Student: How does an antibody grip a site that mixes acidic loops, lysine-bearing strands and exposed hydrophobic side chains? The target is an SCP2 domain-containing protein from Actinomycetota, and the binder is an Fv, numbered sequentially along each chain.

Target: MNKEIFNYLETVTQSLNINNKDNLNKIYLQIISDEDITTINLGNSNIGFENEVDYLIIKMDESTFFNLKDNKKHPEDLMFDEKIKIKGNLDLLK

Starting design: VH: EVQLVQSGAEVKKPGSSVKVSCKASGGTFNKHLYSWVRQAPGQGLEWMGVIDLIKGETNYAQKFQGRVTITADESTSTAYMELSSLRSEDTAVYYCARSFEQTLAIFSWGQGTLVTVSS VL: NFMLTQPHSVSESPGKTVTISCTRSSGKINSVFLQWYQQRPGSAPTTVIYEGDDRRSGVPDRFSGSIDSSSNSASLTISGLKTEDEADYYCQSYDSSLKVVVFGGGTKLTVL

Co-folded model of the target and the binder:
Amino acid sequence: MNKEIFNYLETVTQSLNINNKDNLNKIYLQIISDEDITTINLGNSNIGFENEVDYLIIKMDESTFFNLKDNKKHPEDLMFDEKIKIKGNLDLLK
Amino acid sequence: EVQLVQSGAEVKKPGSSVKVSCKASGGTFNKHLYSWVRQAPGQGLEWMGVIDLIKGETNYAQKFQGRVTITADESTSTAYMELSSLRSEDTAVYYCARSFEQTLAIFSWGQGTLVTVSS
Amino acid sequence: NFMLTQPHSVSESPGKTVTISCTRSSGKINSVFLQWYQQRPGSAPTTVIYEGDDRRSGVPDRFSGSIDSSSNSASLTISGLKTEDEADYYCQSYDSSLKVVVFGGGTKLTVL
Repeated sequence: MNKEIFNYLETVTQSLNINNKDNLNKIYLQIISDEDITTINLGNSNIGFENEVDYLIIKMDESTFFNLKDNKKHPEDLMFDEKIKIKGNLDLLK
Repeated sequence: EVQLVQSGAEVKKPGSSVKVSCKASGGTFNKHLYSWVRQAPGQGLEWMGVIDLIKGETNYAQKFQGRVTITADESTSTAYMELSSLRSEDTAVYYCARSFEQTLAIFSWGQGTLVTVSS
Repeated sequence: NFMLTQPHSVSESPGKTVTISCTRSSGKINSVFLQWYQQRPGSAPTTVIYEGDDRRSGVPDRFSGSIDSSSNSASLTISGLKTEDEADYYCQSYDSSLKVVVFGGGTKLTVL
């Protein structure tokens, strides 16, 4: 996994329009590469998924992450193109 | 692509120990978890334990606690599993497996090492 | 900790669809910690589904995974069955509080 991802977590969180900051500890960014899957808690930037019943996971590959960071692609287009996959409780974004 | 290559088959006597090696190629060795899973003839998969090289932790299945030791040598990118006080019931194929850190999903399996315990 | 229960065997004809269940005995099933492995005779297992419903790269889309919260179970569904799908299938989960891996007992799929 590219370590630069950690430098841009806040930028990508803003690009994803995550408005409810109170729920960030329940929202995870999962970055997928060929032989690696890394899950990052958006509230504390720690790597790892805790066994919780109330969570949201936003999944994407590294290239999609950097497209969001660089504002090259709109998140709604990326979801339509299946470049972003979301699992869990969508109400956490409200 | 990660490849996991295990040491060759072994024949052991009851009461002895066996140490199986698992050499990883590709990727970063100390950024992963390495599990050991065994399979007795005609039986299912049985998880033995894991070494988490990210956190520096080991965890073992209760059944093997006290008999299994899982270690790693970063300089050779090799994980090891040692099982002591062998019994005939320990006859199995022993697999090493590389797991993802959070879910222990296995995406790479070694070829397996047959350990036969007979008197 | 919990157990994962699978049927001992299932069989179906080529071209048909089969579903293999995996029921968790206690605590809520969690898709993030739910994997499926295929093991052909004489071979090491391979990963087909991870995190409940995601296919491993190279796995045909006729393999699919799902979670049913009401029955506390996961399912592996294989449509358009081929003779090469004849294998043992294992579900696997993880108890994060005890930090232990749990495998199901395995299901032998016969394609007749």

Tutor: It has to cover the greasy patches while finding partners for the polar groups it buries. All structures and binding outcomes here are computed predictions, not measurements.

Student: Is this binder improved by light-chain N30Y+E51D+S96T?

Tutor: It appears not; predicted binding worsens. Originally, light-chain N30 hydrogen-bonds to target N51, which S96 grazes, and E51 engages target Q30 and K59. The variant has no reliable placement. A shorter aspartate may fall short of those partners, but no edit is isolated.

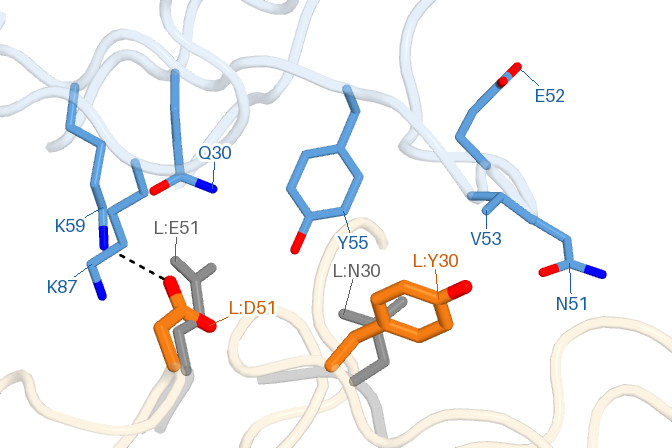
Light-chain E51D+N30Y near target Q30, N51 and K59, with old side chains gray, new ones orange and target residues blue. Dashes in these pictures mark polar contacts in a single prediction; the text goes by what most predictions agree on, which may be fewer bonds.

Student: Does heavy-chain R98K + light-chain N30W bind more tightly or more loosely?

Tutor: More loosely, by prediction, with no dependable pose. Heavy-chain R98 normally hydrogen-bonds to the target E35 backbone. Lysine may miss that bond, or tryptophan may fit poorly beside target N51.

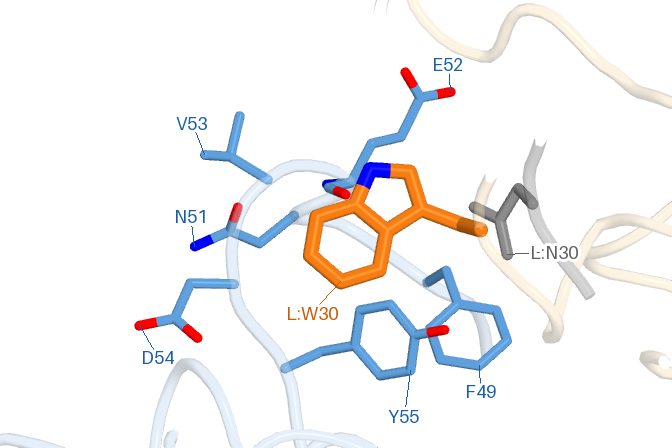
Light-chain N30W near target N51 and E52.

Student: With heavy-chain K31T+K55R+L104E, would binding get stronger?

Tutor: Yes, far stronger in the model, and all three carry forward. None of the old residues makes steady contact. Now heavy-chain E104 rests against target I37 and hydrogen-bonds to the backbone and side chain of target T39, which leucine's side chain cannot do. Heavy-chain R55 only brushes target I47 and T31 stays free, so the glutamate is the likeliest contributor. The pose also shifts, moving heavy-chain F100 onto target T38 and I47.

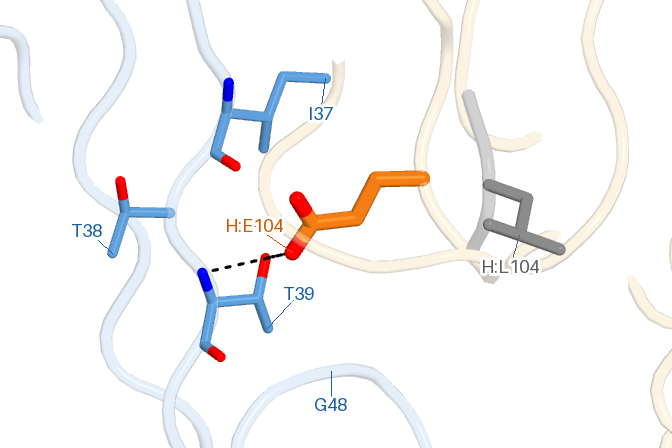
Heavy-chain L104E near target I37 and T39, with the old binder laid onto the new pose.

Student: How does heavy-chain E104D + light-chain R56G+S57M fare against the best design so far?

Tutor: Far worse, with no trustworthy predicted pose. Aspartate keeps the charge but may not reach target T39. Light-chain R56 also gives up the side chain that bonds to the backbone of target D34, which S57 skims, so the cause is uncertain.

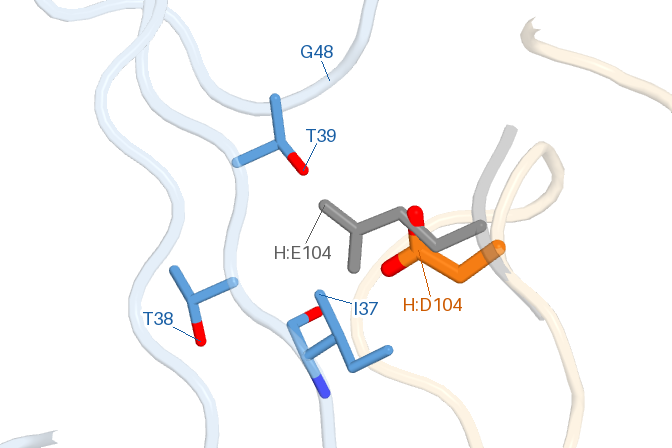
Heavy-chain E104D near target I37 and T39.

Student: Does light-chain N30W+V32F improve it?

Tutor: Apparently not; modelled binding weakens. Light-chain W30 trades hydrogen bonds to target N51 and E52 for packing. Light-chain F32 meets target I47 and I57, where valine meets F49 and Y55. The added bulk may unsettle the fit, since hydrogen bonds elsewhere disappear too.

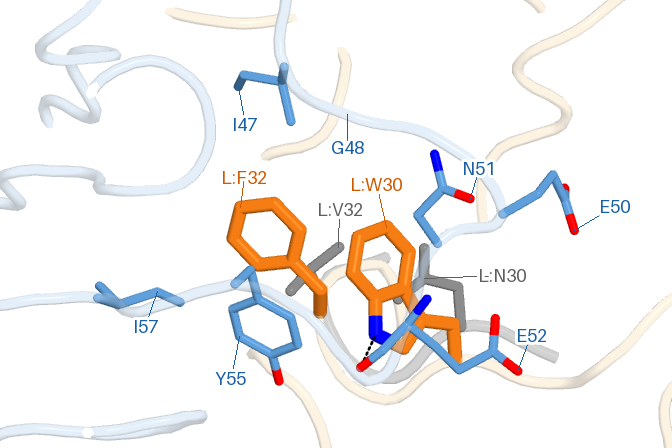
Light-chain V32F+N30W near target I47, N51 and I57.

Student: Is heavy-chain E101D+Q102V tighter or looser?

Tutor: Tighter, by prediction, and both edits stay. Heavy-chain D101 still lies against target I47 and G48, while position 102 has no steady contact either way. Heavy-chain S108 gains a hydrogen bond to the target E35 backbone, so the benefit may come indirectly from loop shape.

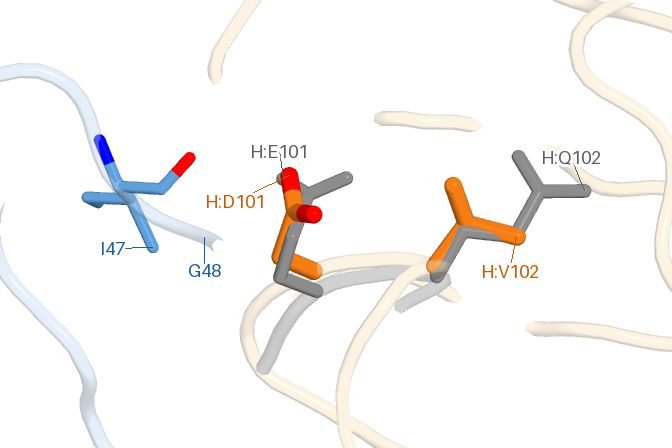
Heavy-chain E101D+Q102V near target I47 and G48.

Student: Would heavy-chain R55K+S108Y + light-chain Y50R strengthen binding?

Tutor: No, it is expected to weaken greatly, and the pose is uncertain. Tyrosine may disrupt that new bond from heavy-chain S108, while light-chain Y50R puts a charge where a ring covers target I37. Heavy-chain R55 has little contact to lose.

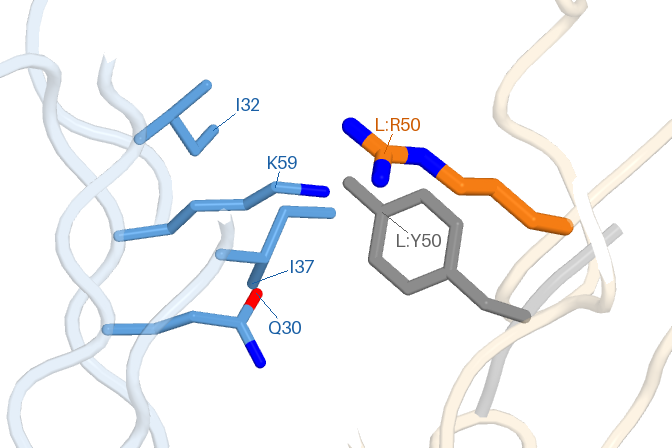
Light-chain Y50R near target I32, I37 and K59.

Student: How does light-chain F33M+E51I+R56Y compare?

Tutor: It fares worse in the model. Light-chain I51 keeps its backbone bond to target K87 but loses the hydrogen bond to Q30 and salt bridge to K59, a plausible cost. However, light-chain M33 also loses target N51, and Y56 moves from target D34 to E35 and I37.

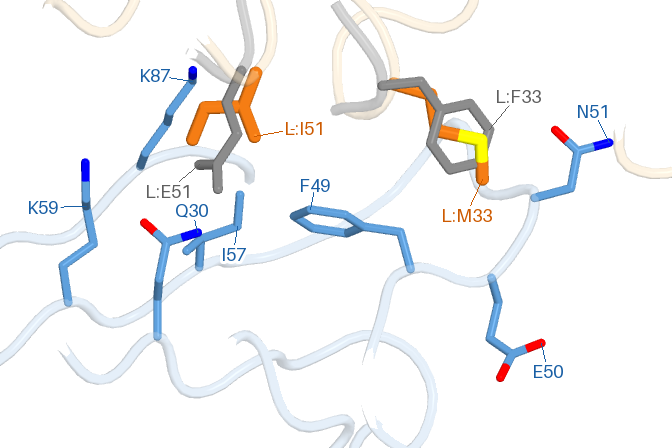
Light-chain E51I+F33M near target Q30, F49 and K59.

Student: Is heavy-chain R55K + light-chain V32G an improvement?

Tutor: It appears not; predicted binding drops. Glycine cannot replace light-chain V32's packing against target F49 and Y55, and merely grazes target N51. Heavy-chain K55 loses a faint contact with target I47.

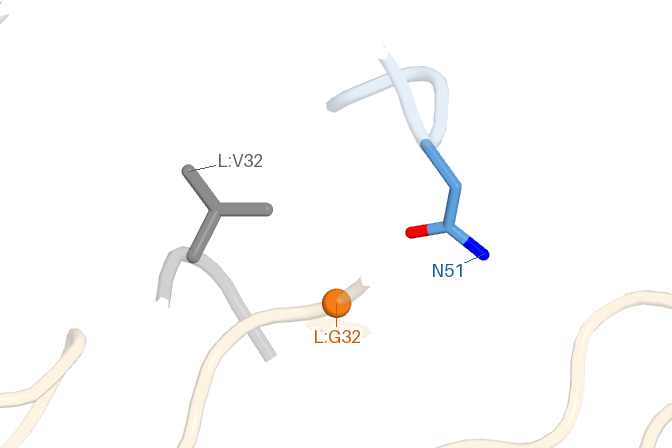
Light-chain V32G near target N51, with the old binder laid onto the new pose.

Student: Does heavy-chain E104M+R98G+S108T tighten or loosen binding?

Tutor: It loosens predicted binding sharply, leaving no reliable pose. Methionine cannot reproduce the hydrogen bonds to target T39, and glycine removes the salt bridge heavy-chain R98 now makes with target D36. Threonine might also disturb the bond to target E35.

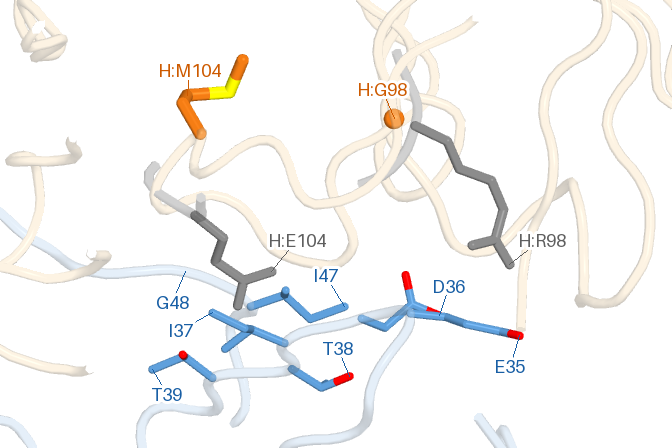
Heavy-chain E104M+R98G near target D36 and T39, with the variant laid onto the earlier pose.

Student: Would heavy-chain E104W alone make binding stronger?

Tutor: No, much weaker, the model suggests. Glutamate's contacts with target I37, T38 and T39 vanish, and tryptophan finds no steady replacement. This trial isolates the position: that strand seems to suit a slender hydrogen-bond acceptor over a bulky ring.

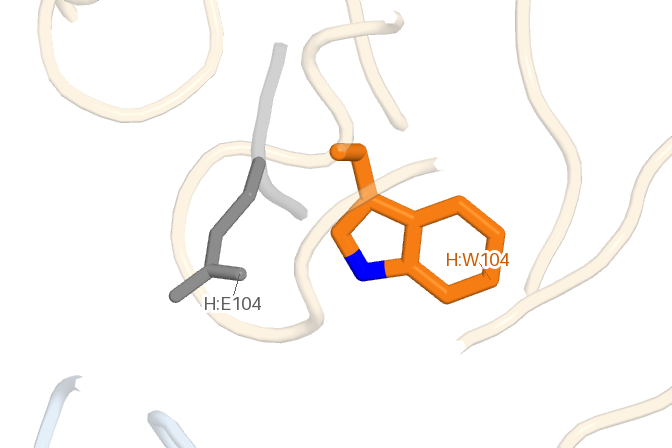
Heavy-chain E104W, with the old binder laid onto the new pose and no target residue close enough to draw.

Student: How does heavy-chain R55K fare by itself?

Tutor: About equally, by prediction. Only the glancing contact with target I47 goes. That points to light-chain V32G, and to heavy-chain S108Y or light-chain Y50R, as the causes of the earlier losses that include this edit.

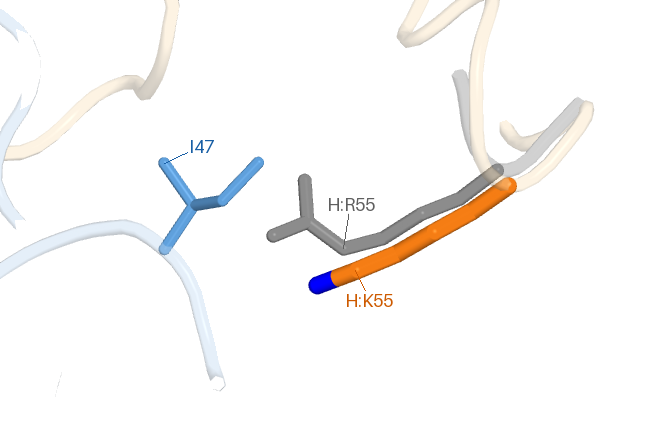
Heavy-chain R55K near target I47.

Student: Is the binder improved by heavy-chain F100V?

Tutor: It appears so; predicted binding improves, making this the best design so far. Phenylalanine touches target M1, D36 and T38, and valine only D36. The contacts don't explain the gain, though a smaller residue may sit more easily beside the acidic loop.

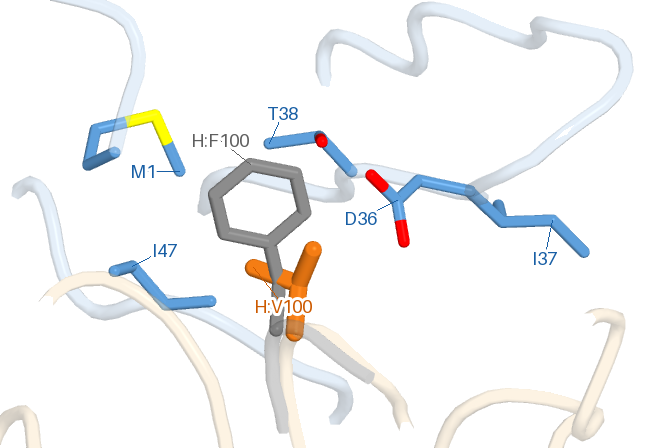
Heavy-chain F100V near target M1, D36 and T38.

Student: Does heavy-chain V100N+E104T+F107E bind more tightly or more loosely?

Tutor: Far more loosely, as modelled. Heavy-chain N100 and E107 gain hydrogen bonds to the target I37 backbone, but T104 leaves target T39 for F49. Heavy-chain E107 also replaces a ring spanning target E35, D36 and I37 with a negative charge near D36, which probably repels it.

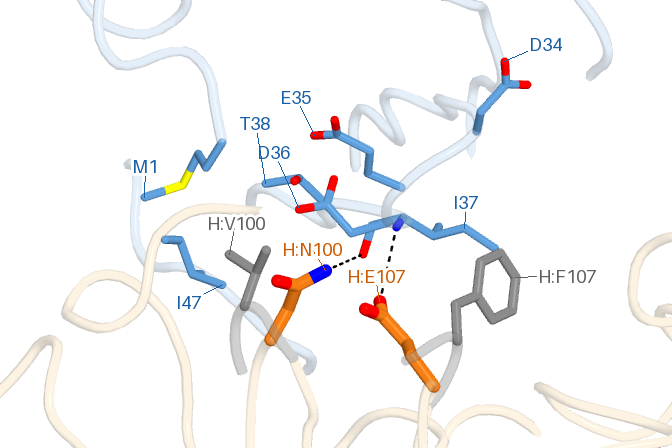
Heavy-chain F107E+V100N near target E35, D36 and I37.

Student: Would light-chain K28S+N30S+F33R strengthen binding?

Tutor: No, predicted binding stays about the same. Light-chain R33 swaps aromatic packing for a salt bridge to target E52 and a bond to the F49 backbone. Light-chain S30 bonds to target E52 but loses N51, and S28 no longer skims target V53. Gains and losses may cancel.

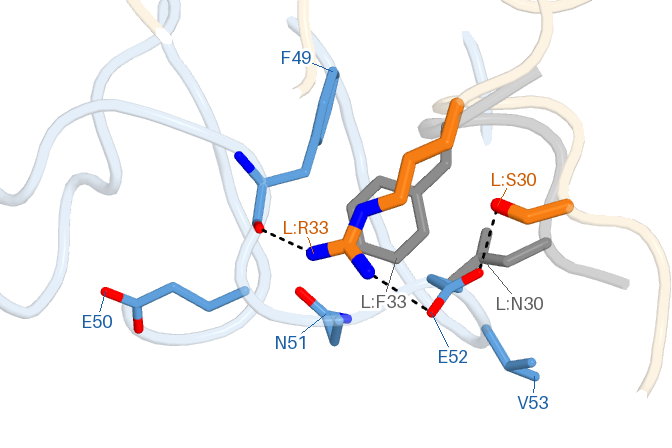
Light-chain F33R+N30S near target F49, N51 and E52.

Student: How does heavy-chain T28E fare?

Tutor: About equally in the model, so it is not kept. Threonine has no steady contact, whereas glutamate lies against target K3 without forming a salt bridge. Extra contact here seems to add little.

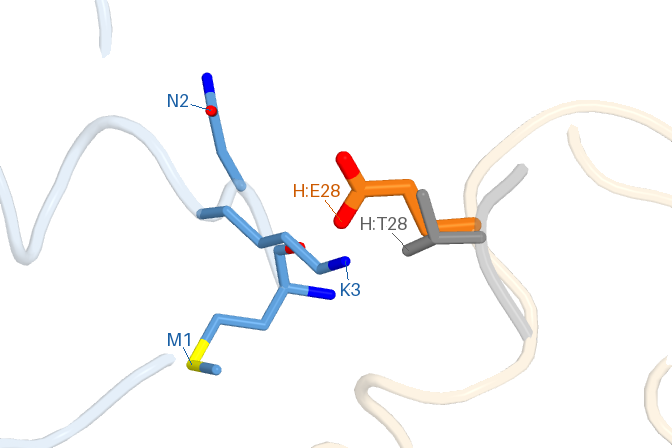
Heavy-chain T28E near target M1, N2 and K3.

Student: Does light-chain N30S alone help?

Tutor: It appears not; predicted binding hardly changes. Serine touches target E52 without asparagine's hydrogen bonds to target N51 and E52, so those look dispensable.

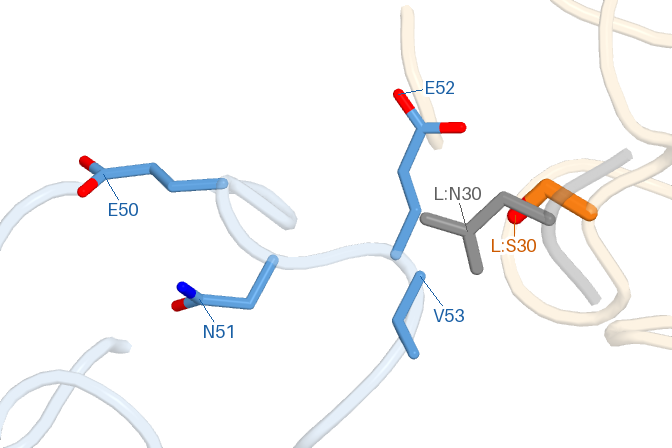
Light-chain N30S near target N51 and E52.

Student: Is heavy-chain F107I + light-chain F33R tighter or looser?

Tutor: Looser, by prediction. Heavy-chain I107 keeps target E35 and I37 but loses D36, and heavy-chain V2 and S108 lose their bonds to target E35. Light-chain R33 repeats its earlier, tolerated contacts, so suspicion falls on the isoleucine, although it is not tested alone.

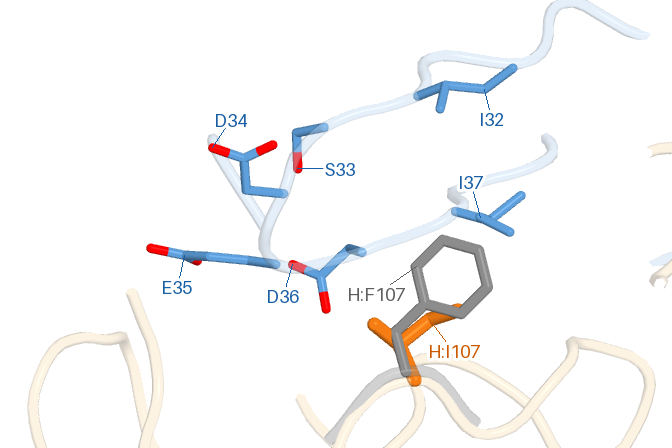
Heavy-chain F107I near target E35, D36 and I37.

Student: Which design is best overall?

Tutor: The one with heavy-chain K31T+K55R+F100V+E101D+Q102V+L104E and an unchanged light chain. It is predicted to bind far better than the start, with a confidently modelled interface.

Final design: VH: EVQLVQSGAEVKKPGSSVKVSCKASGGTFNTHLYSWVRQAPGQGLEWMGVIDLIRGETNYAQKFQGRVTITADESTSTAYMELSSLRSEDTAVYYCARSVDVTEAIFSWGQGTLVTVSS VL: NFMLTQPHSVSESPGKTVTISCTRSSGKINSVFLQWYQQRPGSAPTTVIYEGDDRRSGVPDRFSGSIDSSSNSASLTISGLKTEDEADYYCQSYDSSLKVVVFGGGTKLTVL

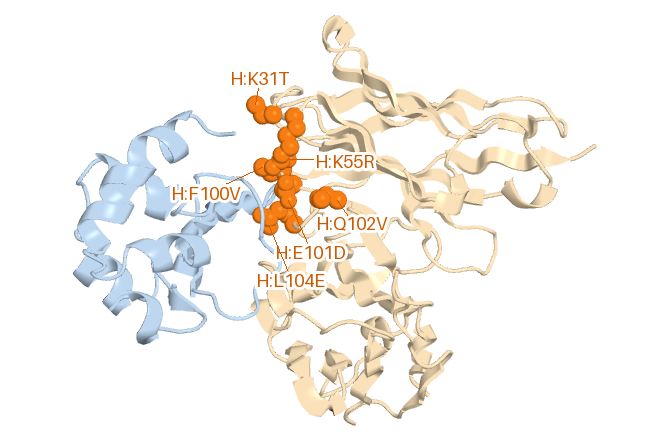
The final complex, with the target pale blue, the binder pale orange and side chains that differ from the start as orange spheres.

Student: What does this target want from a binder?

Tutor: Most clearly, the predictions favor glutamate at heavy-chain 104, lying against target I37 and hydrogen-bonding to T39. Every variant replacing it fares far worse. Around target E35 and D36, they favor a compact valine at heavy-chain 100 and, judging from combined edits, a positive R98, aromatic F107 and small polar S108.

On the light chain, they favor a modest hydrophobic V32 against target F49 and Y55. Less certainly, they favor an aromatic Y50 over target I37 and an acidic E51 facing target K59. Light-chain 30 accepts asparagine or serine, and heavy-chain 28 and 55 tolerate the swaps tried.

The predictions argue against bulky rings at light-chain 30 or 32, stripping position 32 to glycine, and placing an acid beside target D36. Fit appears to matter more here than simply adding contact.